# A nanobody for the loops of a copper-binding protein

How can one binder satisfy a surface where acidic side chains, nonpolar groups and exposed backbone lie close together? Nonpolar groups gain from being buried, while polar groups need new partners for the water they lose. That was the problem posed by this site, formed mostly by loops, on a plastocyanin/azurin family copper-binding protein from Burkholderiaceae.

The target sequence was: MQGHMQTQTQSPNAAVIRNFMFMPMAMTVKAGSTVTWKNLDGEPHTVVNDAGMFRSAALDQNDTYQFRFDKPGIYKIFCGIHPNMKQTITVQ

The starting nanobody was: QVQLQESGGGLVQPGGSLRLSCAASGTIISSKSNGWYRQAPGKERELVASIGKSGRINYAESVEGRFTISRDNVKNTLYLQMNSLKPEDTAMYYCRDFDHLSWGQGTQVTVSS

The two are predicted to dock like this:
Amino acid sequence: MQGHMQTQTQSPNAAVIRNFMFMPMAMTVKAGSTVTWKNLDGEPHTVVNDAGMFRSAALDQNDTYQFRFDKPGIYKIFCGIHPNMKQTITVQ
Amino acid sequence: QVQLQESGGGLVQPGGSLRLSCAASGTIISSKSNGWYRQAPGKERELVASIGKSGRINYAESVEGRFTISRDNVKNTLYLQMNSLKPEDTAMYYCRDFDHLSWGQGTQVTVSS
């Protein structure tokens, strides 16, 4: 059955921001994966890595941000506007 | 570098009004998301108002109906009009550019009889 063959999947590592939370709060992806964040809140949010490796512009409602994780490791994420909002991404 | 300078704070009686200004350089306020925070003594800094790139505005429940955020594209300035001020509004007020996560130095608002 080859009618379902996929050469490249759409953003398979998706996260959302809703109710002032990253969802999921913890996720694991393979090295080389691209993670997409989408803000579903009406309030603006950002996606910021604790170590300063990347930082999104402010995301209004329905805005997205993408980052490709090439190196294995543990990446701590927070919202720069609301710093108590946190996420952990493990890259293996 | 983004630089933000707040002004317009002061001492005011309950029920009074103040307008805070935040002059910006190194960023274009009209195309960005920005906001006003406040920090009362002994409390954490809290977001009180924000304005998004599209002009969408959000307020903290404690200030909704009394505060109005706005911006002036020509002057590259963010404003916070504060009406019906209460003693619990006493705080250091900070503006912030959300794209760069930059802070101003703050301007003090004190509401006392």

Every structure and every effect on binding came from computation, and none was measured. Residues are numbered sequentially along each chain, without an antibody numbering scheme. Substitutions were all in the binder, and each mutant was compared with the parent sequence, meaning the best design up to that point.

## CDR2 and the acidic patch

Let's begin with N34F in CDR1 and S54R in CDR2. Built from the starting sequence, this mutant was predicted to be the stronger binder. Serine had only grazed target D60, whereas arginine packed against it, formed salt bridges with target D60 and D63, and hydrogen-bonded to the backbone of target Q61.

Position 34 had no steady target contact before or after, and binder L101 lost its packing on target G80. Charge pairing was the likelier source of the gain, though it was not isolated. Both substitutions were carried forward.

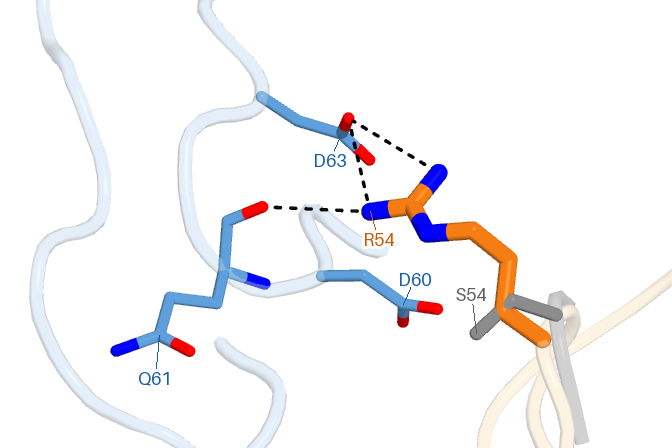
S54R is shown beside target D60, Q61 and D63, with the old side chain gray, the new one orange and target residues blue. In every panel, a dashed line is a polar contact in that particular model; the description keeps to bonds found in a majority of the models.

## CDR2, CDR3 and the loops around target P44 and I81

Once N58Y in CDR2 and F98I in CDR3 were introduced, predicted binding became far weaker. In the parent sequence, binder N58 lay against target E43, and binder F98 against target P44 and I81. The mutant could not be placed reliably, so its contacts were unknown. Isoleucine may have been too short to replace the ring.

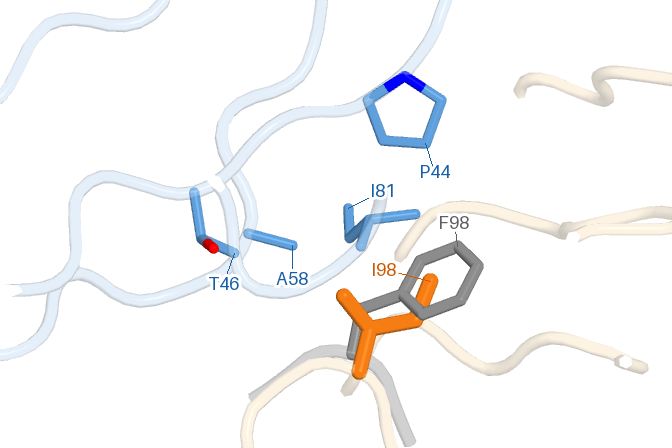
F98I is shown with target P44, T46, A58 and I81.

For R96H with H100N, both in CDR3, predicted affinity was severely compromised. Binder R96 had hydrogen-bonded to the backbone of target G80, while binder H100 only brushed target R55. No dependable complex emerged, but histidine plausibly lacked the reach to keep that bond.

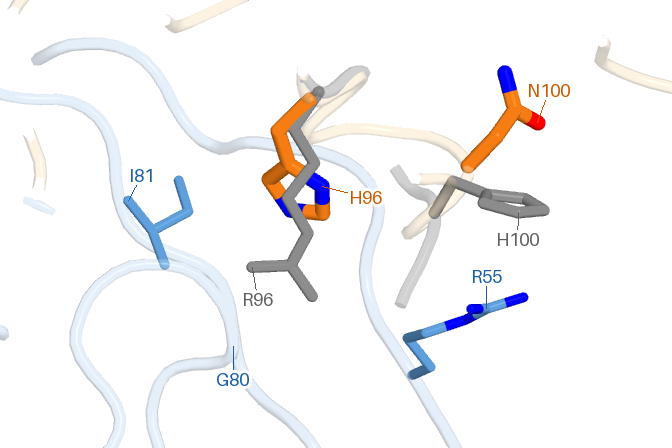
R96H and H100N are laid onto the parent's pose near target R55, G80 and I81.

Under S50G in CDR2 and F98Y, the modelled interface became much weaker. Binder S50 had made only glancing contact with target P44, and the mutant's position was uncertain. Tyrosine may have brought a hydroxyl into nonpolar packing with target P44 and I81, or glycine may have loosened CDR2.

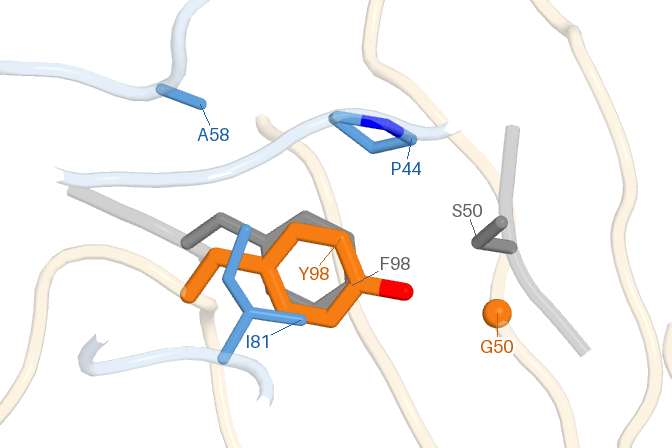
F98Y and S50G appear with target P44, A58 and I81.

The mutant carrying G52D and R56A in CDR2, plus F98W, was judged far worse in predicted binding. Its geometry remained unresolved, leaving several suspects. Aspartate put a negative charge where glycine had skimmed target D60. Alanine removed an arginine that packed on target G42 and hydrogen-bonded to target Q61, and tryptophan may have crowded target P44 and I81.

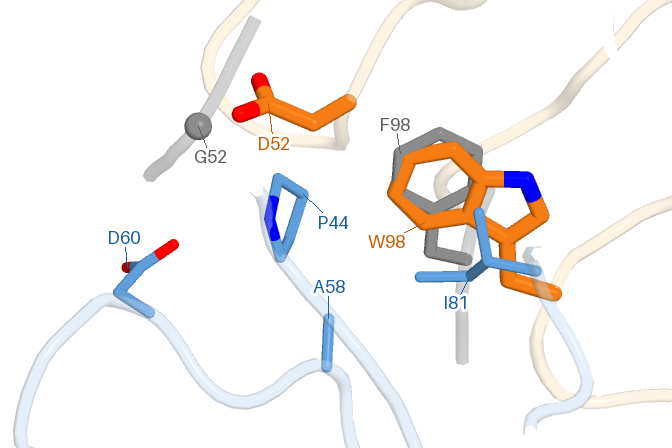
F98W and G52D are shown among target P44, A58, D60 and I81.

Here's what S50V and K53Q, both in CDR2, did: they sharply lowered predicted affinity. Binder K53 had packed on target D60, bonded to it through its own backbone, and formed a salt bridge with target D63. There was no trustworthy structure to inspect, but neutral glutamine could not have supplied that charge pair.

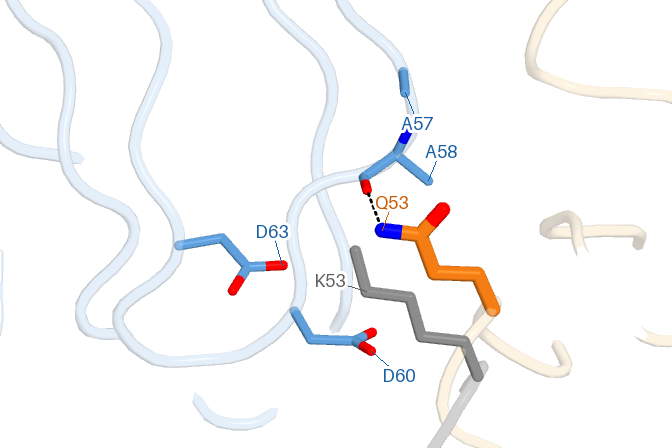
K53Q is shown with target A57, A58, D60 and D63.

Built from the same parent sequence, the mutant with R54K and, in CDR3, D99E was predicted to be a much weaker binder. Both charges were preserved, yet no clear binding mode emerged. Perhaps geometry mattered: lysine has fewer hydrogen-bond donors than arginine for target D60, Q61 and D63, and the longer glutamate could have disturbed aspartate's fit against target A57 and the A58 backbone.

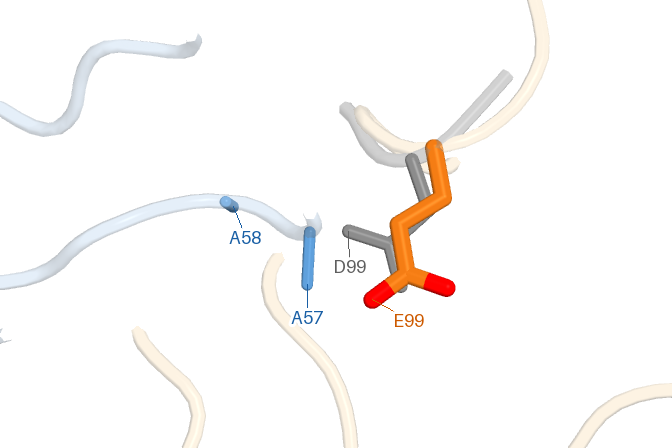
D99E appears beside target A57 and A58.

Once G52K and F98I were introduced, the nanobody was expected to bind far less tightly. Its placement was unreliable, so nothing showed whether lysine reached target D60, which glycine had just touched. This second loss involving F98I suggested that the ring's packing mattered, although both cases included another substitution.

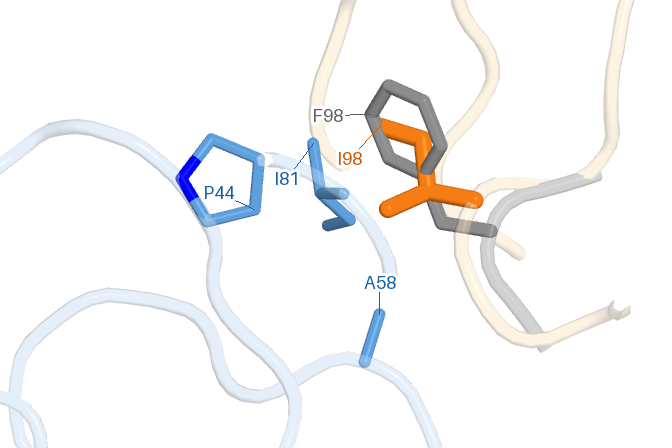
F98I is laid onto the parent's pose beside target P44, A58 and I81.

## The surface between target P44 and D60

For S33A in CDR1, with G52T and R54S, predicted affinity was greatly improved. Alanine gave up a hydrogen bond to target D60 and only brushed target P44 and A58. Threonine packed on target P44, where glycine had offered no side chain. Binder S54 replaced arginine's salt bridges with backbone and side-chain hydrogen bonds to target D60.

The new packing was an attractive explanation, but the credit could not be divided. All three substitutions entered the parent sequence.

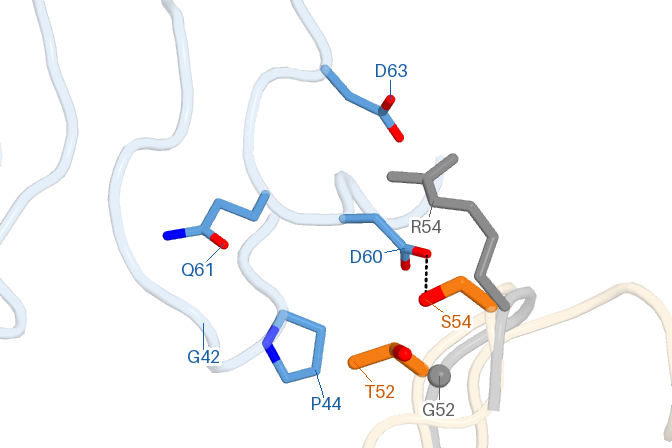
R54S and G52T are shown with target G42, P44, D60, Q61 and D63.

Under T52Y and R96I, the computed interface became far weaker. The mutant found no convincing orientation. Tyrosine may have been too bulky for threonine's place against target P44, and isoleucine's side chain could not hydrogen-bond to the backbone of target G80.

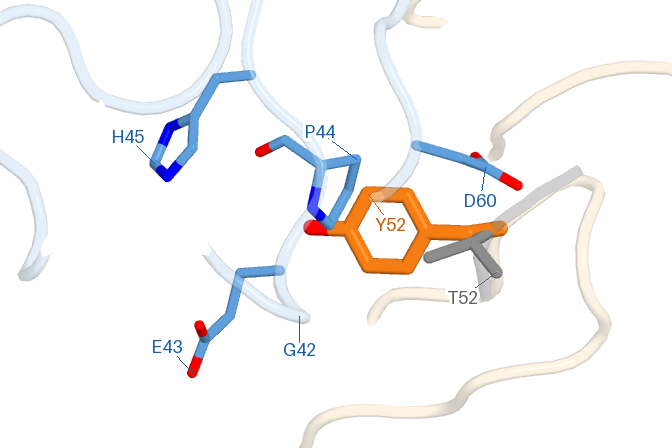
T52Y is laid onto the parent's pose near target G42, E43, P44, H45 and D60.

Set against the parent sequence, the mutant with S54R and H100E was judged better in predicted binding. Arginine kept the hydrogen bond from its backbone to target D60, packed on that residue, and restored the salt bridges with target D60 and D63. Binder E100, like the histidine before it, only grazed target R55, though longer-range attraction was possible.

This hinted that the earlier gain had come despite the removal of arginine. Both substitutions were kept.

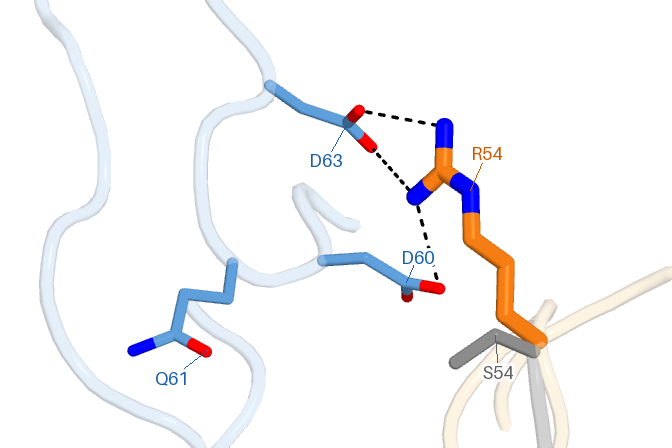
S54R appears with target D60, Q61 and D63.

## The charged residues and backbone contacts of CDR2 and CDR3

Here's what K53S and R56D did: they cut predicted affinity steeply. Lysine had engaged target D60, D63 and the A58 backbone, whereas serine hardly reached D60. Aspartate kept neither of arginine's contacts with target G42 and Q61, and binder R54 lost its backbone hydrogen bond to target D60. Trading positive charge for negative beside an acidic patch probably contributed.

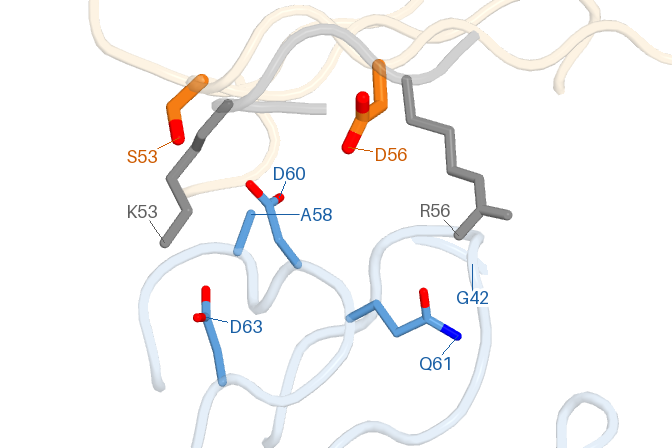
K53S and R56D are shown with target G42, A58, D60, Q61 and D63.

The mutant combining K53N and R96S was predicted to be by far the weaker binder. Neither new residue held a steady contact, so lysine's network and arginine's bond to target G80 disappeared, as did the backbone bond from binder R54 to target D60.

Elsewhere, binder T52 gained a hydrogen bond and binder R56 a salt bridge, both to target D60, and binder N58 bonded to the backbone of target G42. These additions apparently did not compensate.

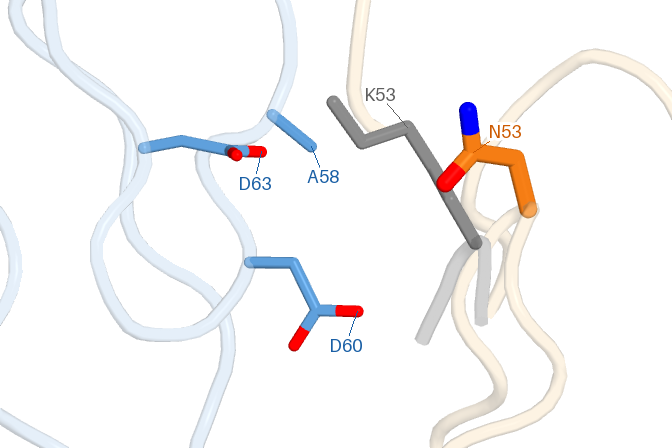
K53N appears beside target A58, D60 and D63.

Once T52H and K53H were introduced, modelled binding became much looser. The complex was too uncertain to read. Adjacent rings may have fitted poorly where threonine had packed on target P44 and D60, and histidine, usually neutral, was an unlikely substitute in lysine's salt bridge with target D63.

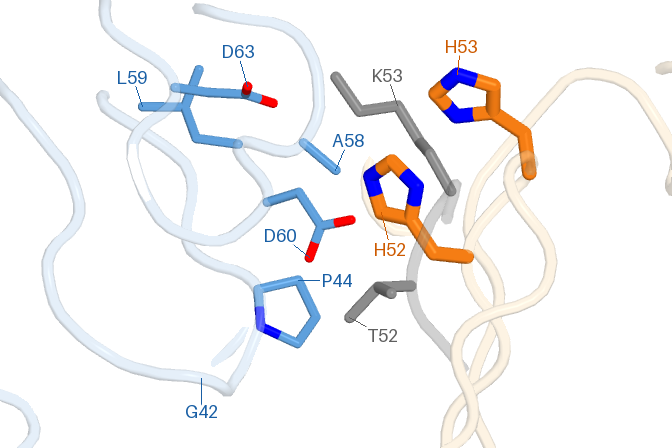
T52H and K53H are shown among target G42, P44, A58, L59, D60 and D63.

For T52E with N58R, predicted affinity was compromised. Arginine kept asparagine's packing on target E43 and added a salt bridge to it. Glutamate still packed on target P44 and D60 and gained a hydrogen bond to the backbone of target Q61, but its negative charge sat close to that of D60. The repulsion may have outweighed both new bonds.

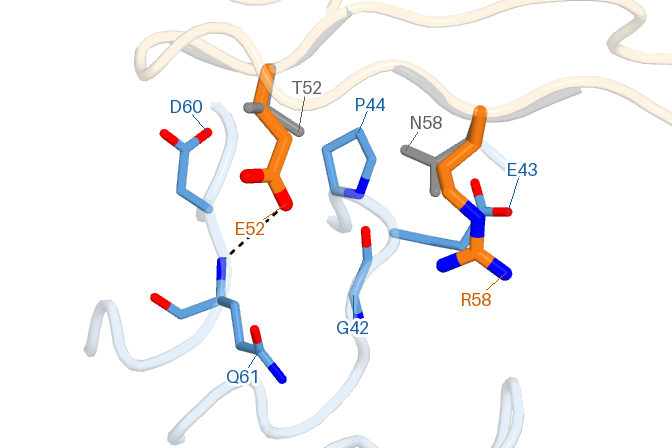
T52E and N58R appear with target G42, E43, P44, D60 and Q61.

Under R96H and D99W, the predicted interface became far weaker. Histidine lost the bond to target G80 and merely skimmed target R55. Tryptophan retained a hydrogen bond to the backbone of target A58, but packed on target P44 and A58 instead of A57. The nanobody also sat differently, so the loss may have reflected more than these local changes.

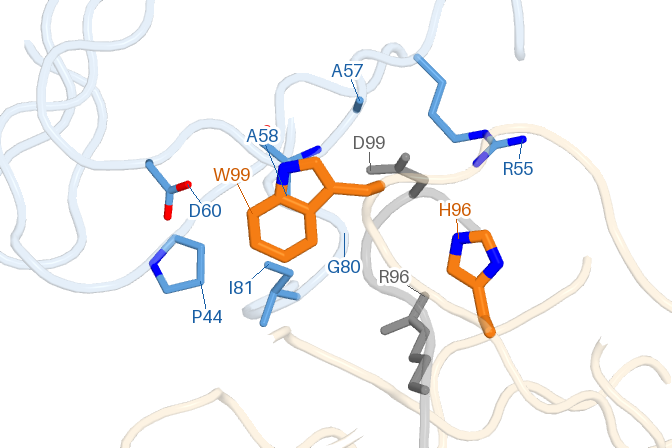
D99W and R96H are shown with target P44, R55, A57, A58, D60, G80 and I81.

## The whole interface

The best design overall carried S33A, N34F, G52T, S54R and H100E. It was predicted to bind far better than the starting nanobody, and its interface was modelled with confidence.

Its sequence was: QVQLQESGGGLVQPGGSLRLSCAASGTIISSKAFGWYRQAPGKERELVASITKRGRINYAESVEGRFTISRDNVKNTLYLQMNSLKPEDTAMYYCRDFDELSWGQGTQVTVSS

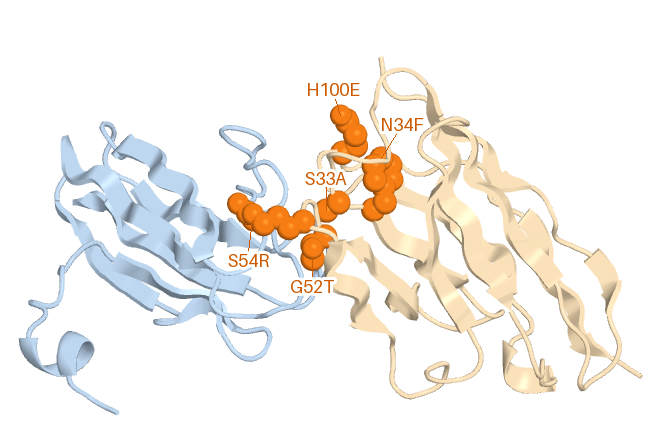
The final complex is shown with the target pale blue, the binder pale orange and the side chains that differ from the start as orange spheres.

So what did this target want? Substitutions always came in groups, so each preference is an inference. The predictions favored a positive CDR2, with binder K53 and R54 facing target D60 and D63, and binder R56 reaching target G42 and Q61. Every mutant that replaced K53 or R56 fared far worse, whereas position 54 also accommodated serine. At binder position 52, they favored a small, neutral threonine against target P44, and every mutant with a charged or aromatic residue there lost ground.

In CDR3, the predictions favored phenylalanine at 98 against target P44 and I81, arginine at 96 reaching the backbone of target G80, and aspartate at 99 beside target A57 and A58. Around these, binder Y37 bonded to the backbone of target I81, binder L47 packed on target H82, binder N58 on target E43, and binder L101 on target V48 and R55. Of those four binder positions, only 58 was varied.

The predictions argued against adding acid near target D60, reshaping the F98 ring or shortening R96. They favored positive charge at the acidic patch, compact packing on the proline and isoleucine, and hydrogen-bond partners for the exposed backbone.